Interviewer: What is the target?

Designer: It is an acylphosphatase from Azovibrio restrictus, and the binder is a nanobody.

Interviewer: Here are the sequences, numbered sequentially along each chain rather than by an antibody scheme.

Target: MKSETMHLLISGLVQGVGYRASLQREATARHIEGWVRNLASGQVEALVCGTPFAIDSLLDWARQGPPGARVDEIGCEPSSASVPPGYGFQVHPSP

Starting nanobody: QVQLQESGGGLVQAGGSLRLTCALSERRFSSYTLGWFRQPPGKEREFVASLGPTGYLAHYTDSVKGRFTISRDNAENTLYLQMNSLKTEDTAVYYCAAARLGREFTAETIDYWGQGTQVTVSS

Predicted complex (target, then binder):
């Protein structure tokens, strides 16, 4: 079971609709660690670390998002960043 | 910028196997859902299989489950469709397809298509 880390940049109507809290819940259920935050651009940014299968499964959910969201695009790139083991999945403050 | 090039089609008897290959030119495949569609004679193009951005979660149309396997090799920028236990109804032009994440994976939402490769299954 080999973990990967992906950096996500989610565009659309994705702020103010419960997207971060929902992503935290969905990532936690899949044993994905990392973080999510809102950007001033209106995008949601996340770092997700987990098995490739879990990440693909999370992305299936992420393209829909919670009720009220409209996801137009998800940028998804491998990342060398990391979080400490046992970090869980956290909502971070906007930068 | 994204170019898709299929190969591996041909004539095969029912019960046989073929492996289709799709060469991908786009270096950043992690932002795409990749997959295969097919167009049987006289019919519309239909979904066959898709593969998530990390290359692990696959989806298949019901008629090919258990017989076809989609996979990718990120180092070689290549997508595969292994087709086993072929049936005459699998006869079609097979197309490699890519769509940016955030879109459903349907014929109407595909961003890039390959040129197609003919698969003919004889009885």
């Amino acid at each position: 079971m080999k973990s990967e880390t992906m950096h996500l940049l989610i565009s659309g109507l994705v702020q103010g609709v419960g997207y971060r809290a929902s992503l935290q819940r969905e990532a936690t259920a899949r044993h994905i660690e990392g973080w999510v935050r809102n950007l001033a651009s209106g995008q949601v940014e996340a770092l997700v670390c987990g098995t490739p299968f879990a990440i693909d499964s999370l992305l299936d959910w992420a393209r829909q998002g919670p009720p009220g969201a409209r996801v137009d695009e998800i940028g998804c790139e491998p990342s060398s960043a990391s979080v400490p083991p046992g970090y869980g999945f956290q909502v971070h403050p906007s930068p | 910028q994204v170019q898709l090039q299929e190969s591996g089609g041909g004539l095969v008897q029912a019960g046989g196997s073929l492996r289709l290959t799709c060469a991908l030119s786009e270096r950043r495949f992690s932002s795409y859902t990749l997959g295969w569609f097919r167009q049987p004679p006289g019919k519309e193009r239909e979904f066959v299989a898709s593969l998530g951005p990390t290359g692990y979660l696959a989806h298949y149309t019901d008629s090919v489950k258990g017989r076809f396997t989609i996979s990718r090799d990120n180092a070689e920028n290549t997508l595969y469709l292994q087709m086993n236990s072929l049936k005459t109804e699998d006869t079609a032009v097979y197309y490699c397809a890519a769509a940016r994440l955030g879109r459903e994976f349907t014929a109407e939402t595909i961003d890039y298509w390959g040129q197609g490769t003919q698969v003919t299954v004889s009885s």

Where does the nanobody sit?

Designer: Its three CDR loops meet a target helix, around Pro52 to Gln64, and a neighbouring strand, around Val71 to Cys76. All structures and binding changes here are computed, not observed.

Interviewer: In CDR2, the nanobody's Leu57 rests on the target's Phe53, Asp56 and Ser57, with a backbone hydrogen bond to Asp56. Does binding rise after Leu57→Glu?

Designer: No, predicted binding falls sharply, and the model finds no reliable pose. Glutamate probably suffers from putting negative charge beside the target's Asp56 and Asp60 while giving up a nonpolar surface.

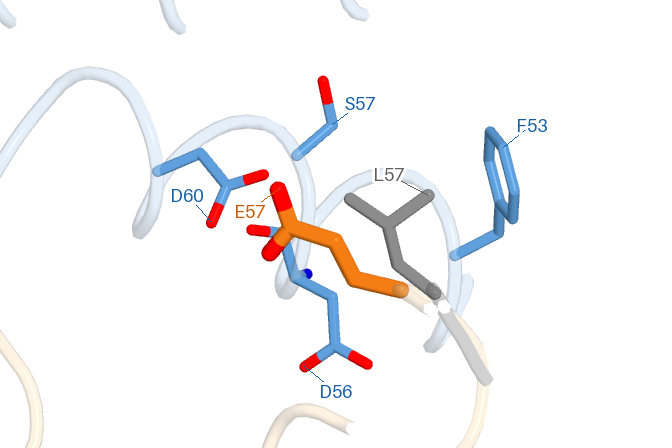
Leu57→Glu laid onto the earlier pose near target Phe53, Asp56, Ser57 and Asp60, with the old side chain gray, the new one orange and target residues blue. In every panel, a dashed line is a polar contact in that particular model; some don't hold up in repeat predictions, and the text doesn't count them.

Interviewer: In CDR3, Leu101 lies against target Ile74, their backbones hydrogen-bonded, while Gly102 grazes Arg63 and Val71 through Ile74. How does Leu101→Lys with Gly102→Asp compare with the best design so far?

Designer: It falls far short in predicted affinity, with no dependable placement. Lysine may suit the nonpolar Ile74 poorly, and aspartate may repel the target's Asp72 and Glu73, but the effects cannot be separated.

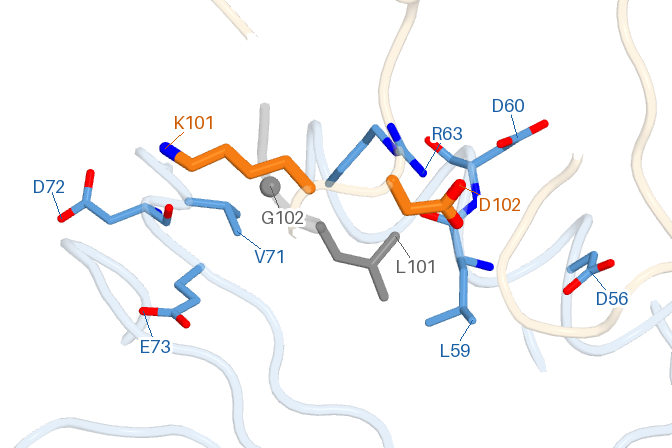
Leu101→Lys and Gly102→Asp laid onto the earlier pose near target Leu59, Arg63, Asp72 and Glu73.

Interviewer: In CDR1, Ser30 hydrogen-bonds to the target's Glu77 and Cys76 backbone, and Thr33 brushes its Arg63. Does Ser30→Asp with Thr33→Asp lose or gain affinity?

Designer: It is predicted to lose a great deal, and no trustworthy pose emerges. Repulsion between Asp30 and the target's Glu77 is plausible, though either mutation could be responsible.

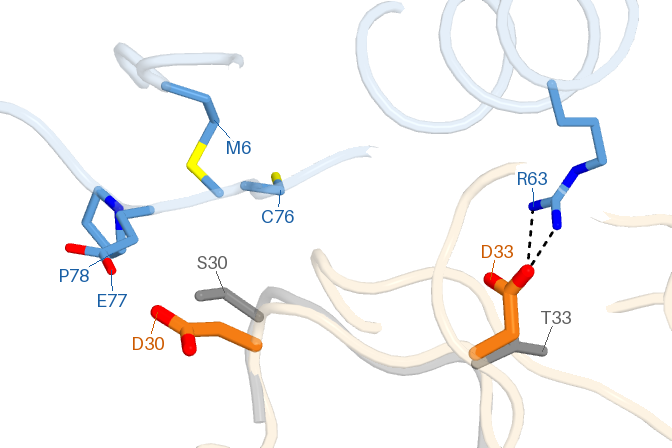
Ser30→Asp and Thr33→Asp with target Arg63, Cys76 and Glu77.

Interviewer: Pro53 in CDR2 sits against target Leu59. True or false: Pro53→Trp changes binding very little.

Designer: False; modelled binding deteriorates. Tryptophan reaches the target's Met6, Leu59, Cys76 and Pro78 and gains a backbone hydrogen bond to Asp56, while the nanobody's Ser30 loses its bond to Cys76. The ring may be too bulky here despite the extra contact.

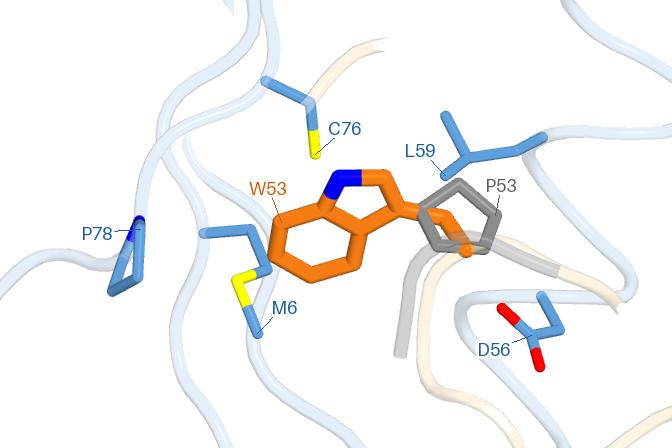
Pro53→Trp with target Met6, Asp56, Leu59, Cys76 and Pro78.

Interviewer: The nanobody's Ser30 still bonds to target Cys76 and Glu77. Could Ser30→Gly weaken the interaction?

Designer: Yes, it is predicted to. Glycine only skims Cys76, and losing serine's hydrogen bonds with nothing in return is the likely cost.

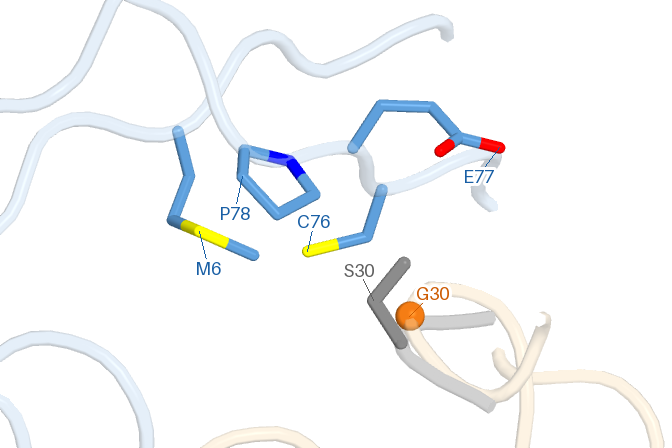
Ser30→Gly with target Cys76, Glu77 and Pro78.

Interviewer: Does Ser30→Lys, replacing that same hydrogen-bonding serine, sacrifice binding strength?

Designer: Yes, computed strength drops. Lysine could in principle pair with the target's Glu77, but it lies against Pro78 instead, which apparently does not repay the lost bonds.

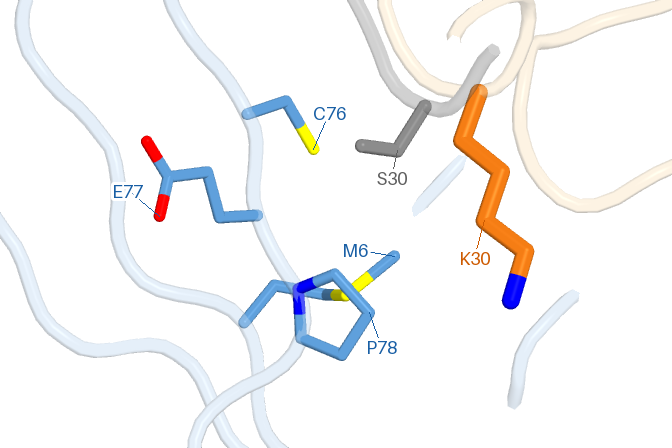
Ser30→Lys with target Cys76, Glu77 and Pro78.

Interviewer: Does binding rise when Ser30→Arg replaces that serine beside target Cys76 and Glu77?

Designer: No, it falls in the prediction. Arginine makes only glancing contact with the target's Pro78 and forms no salt bridge. A nearby opposite charge seems little use unless the side chains actually meet. The starting nanobody remains the best design so far.

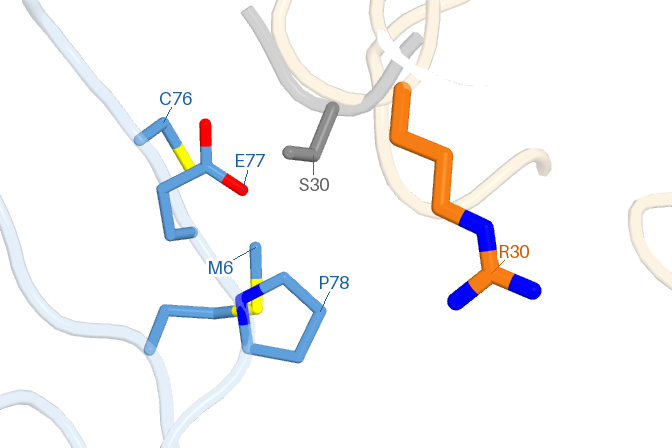
Ser30→Arg with target Cys76, Glu77 and Pro78.

Interviewer: Arg103 in CDR3 has a backbone hydrogen bond to the target's Arg63. How does the Arg103→Asn variant compare?

Designer: It outperforms the best design so far in the model and takes its place. Asparagine hardly meets Arg63, and the nanobody's Leu101 trades its backbone bond with Ile74 for contact with Cys76. Those contacts do not clearly explain the gain; removing a positive charge near Arg63 may help.

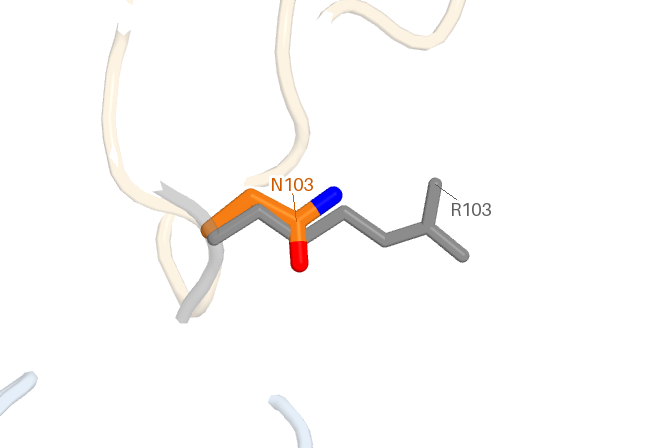
Arg103→Asn, with no target residue close enough to be drawn.

Interviewer: With Asn103 kept, Pro53 touches target Leu59, and Gly102 skims Arg63, Val71, Glu73 and Ile74. Does Pro53→Ile with Gly102→Ala lose or gain affinity?

Designer: It gains predicted affinity, and both mutations are carried forward. Isoleucine nestles against the target's Leu59 and Cys76, with a backbone hydrogen bond to Asp56, and alanine meets Glu73. The nanobody's Ser30 loses its hydrogen bonds. Modest nonpolar additions may fill space where tryptophan at 53 was too large, but neither mutation can be credited alone.

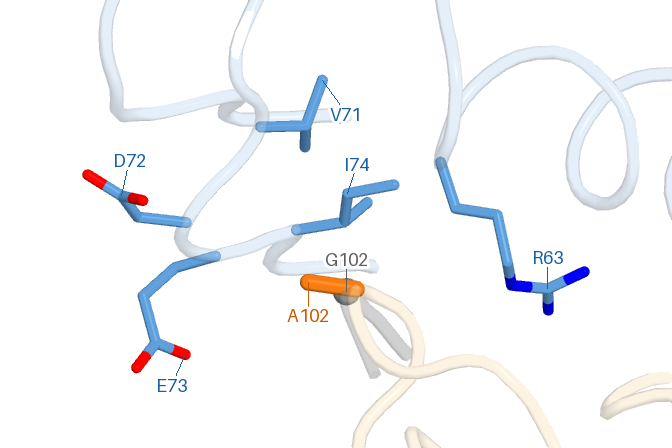
Gly102→Ala with target Arg63 and Val71 through Ile74.

Interviewer: The nanobody's Ser30 now has no stable target contact. True or false: Ser30→Trp changes binding very little.

Designer: True, according to the prediction, so serine stays. Tryptophan bonds to the target's Cys76 backbone and covers Glu77 and Pro78. However, the nanobody's Ser31 loses its bond to Cys76 and Leu101 loses contact with target Leu59, so gains and losses may cancel.

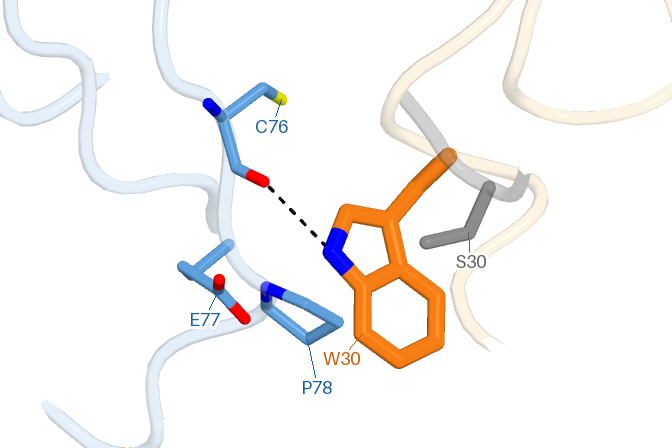
Ser30→Trp with target Cys76, Glu77 and Pro78.

Interviewer: Ser31 in CDR1 hydrogen-bonds to the backbone of target Cys76. Could Ser31→Asn weaken the interaction?

Designer: Unlikely; it is predicted to strengthen it, giving a new best design so far. Asparagine keeps the hydrogen bond and also presses against Cys76. That closer fit to the strand may outweigh a salt bridge lost between the nanobody's Arg100 and the target's Glu73.

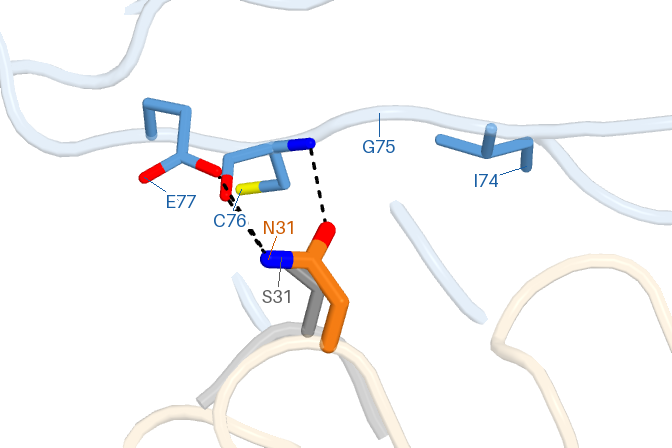
Ser31→Asn with target Ile74 through Glu77.

Interviewer: Tyr56 in CDR2 covers the target's Met1, Pro52 and Phe53, with a backbone bond to Asp56. Leu101 in CDR3 contacts target Leu59 and Ile74, with a backbone bond to Arg63. Does Tyr56→Arg with Leu101→Phe sacrifice strength?

Designer: Yes, predicted strength drops heavily, and the model cannot place the variant with confidence. Arginine may cover the nonpolar patch poorly, or phenylalanine may crowd the space between helix and strand.

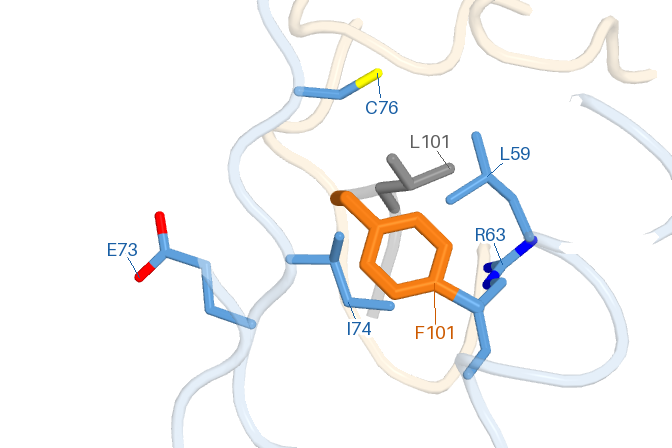
Leu101→Phe with target Leu59, Arg63, Glu73, Ile74 and Cys76.

Interviewer: Tyr56 retains those contacts, and His59, also in CDR2, hydrogen-bonds to target Asp60. Does binding rise after Tyr56→Lys with His59→Glu?

Designer: No, computed binding falls steeply. Lysine forms a salt bridge with the target's Glu4 and touches Pro52, but leaves Met1 and Phe53. Glutamate finds no lasting partner and may be repelled by Asp60. The nanobody also loses Asn31's packing against Cys76 and a hydrogen bond from Thr33 to Arg63. The salt bridge does not rescue the pair.

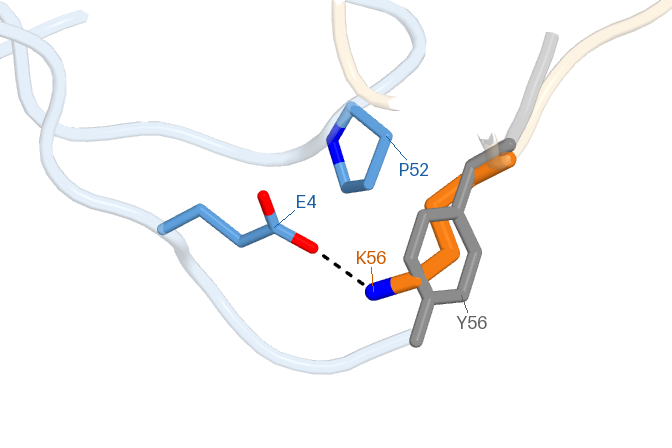
Tyr56→Lys with target Glu4 and Pro52, the old binder laid onto the new pose.

Interviewer: With Asn31 beside it, the nanobody's Ser30 has no persistent target contact. How does Ser30→Trp compare in this setting?

Designer: It falls short of the best design so far in predicted affinity. Tryptophan bonds to the target's Cys76 backbone and touches Pro78, but Asn31 no longer packs against Cys76, and Leu101 leaves target Leu59. A previously neutral mutation may now be costly because it disturbs a better-fitting neighbour.

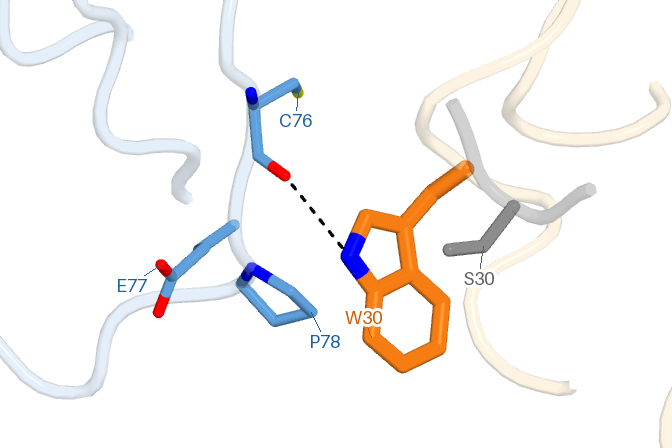
Ser30→Trp with target Cys76, Glu77 and Pro78.

Interviewer: Asn31 in CDR1 bonds to and lies against target Cys76, and Arg100 in CDR3 hydrogen-bonds to the backbone of target Asp72. Does Asn31→Tyr with Arg100→Gly lose or gain affinity?

Designer: The predicted loss is large. Tyrosine spreads over the target's Cys76, Glu77 and Pro78 without the hydrogen bond, and glycine makes no lasting contact. The nanobody's Ala102 gains contact with Val71, but Thr33 loses Arg63 and Leu101 loses Leu59. Giving up hydrogen bonds at both ends of the strand probably hurts, though each mutation's share is unknown.

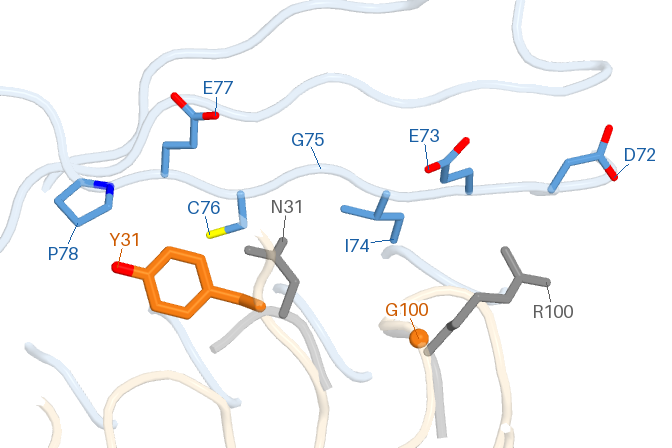
Asn31→Tyr and Arg100→Gly with target Asp72 through Pro78.

Interviewer: Leu57 in CDR2 still rests on target Phe53, Asp56 and Ser57, with its backbone bond to Asp56. True or false: Leu57→Val changes binding very little.

Designer: False; modelled binding deteriorates greatly. Valine touches Phe53 and Asp56 but loses Ser57 and the backbone bond, and the nanobody's Thr33 loses its bond to Arg63. Taken with the glutamate result, this suggests the position needs leucine's reach and shape as well as its nonpolar character.

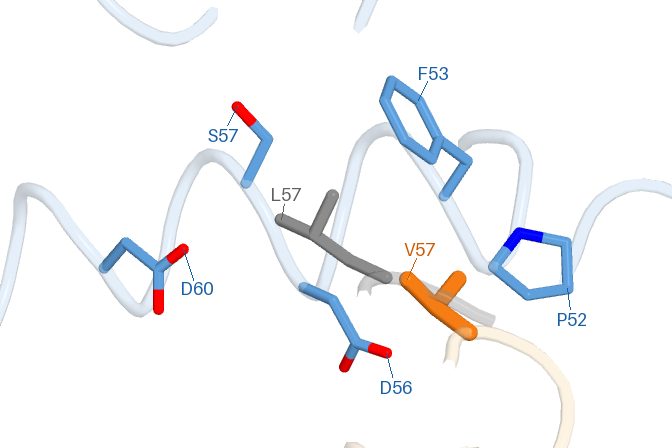
Leu57→Val with target Phe53, Asp56, Ser57 and Asp60.

Interviewer: Which design is best overall?

Designer: The one carrying Ser31→Asn, Pro53→Ile, Gly102→Ala and Arg103→Asn. It is predicted to bind far better than the start, with a confidently modelled interface.

Final nanobody: QVQLQESGGGLVQAGGSLRLTCALSERRFSNYTLGWFRQPPGKEREFVASLGITGYLAHYTDSVKGRFTISRDNAENTLYLQMNSLKTEDTAVYYCAAARLANEFTAETIDYWGQGTQVTVSS

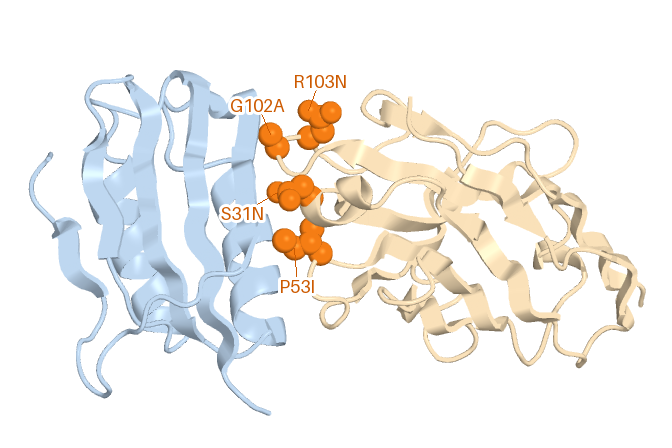
The whole final complex, with the target pale blue, the nanobody pale orange and side chains that differ from the start as orange spheres.

Interviewer: What does this target want from a binder?

Designer: Along the helix, the predictions favor a CDR2 that combines nonpolar cover with hydrogen bonds. The nanobody's Ile53, Thr54, Tyr56 and Leu57 all use their backbones to bond to target Asp56. Ile53 meets target Leu59 and Cys76, Tyr56 and Leu57 cover Phe53, and His59 bonds to Asp60. Leucine at 57 has the clearest support; Thr54 is never varied, and Tyr56 and His59 change only in paired mutations.

Along the strand, they favor a compact polar Asn31 against target Cys76, with Arg100 reaching the Asp72 backbone, Leu101 spanning Leu59 and Ile74, and a small Ala102 beside Glu73. Near target Arg63, neutral asparagine is preferred to arginine at 103, while the nanobody's Thr33 and Glu104 bond to Arg63 and Gln64 respectively.

They argue against acidic side chains facing this largely acidic surface, shortening Leu57, and tryptophan at 53 or beside Asn31. Positive charge is no automatic remedy, and added contact seems worthwhile only when the rest of the interface stays well fitted.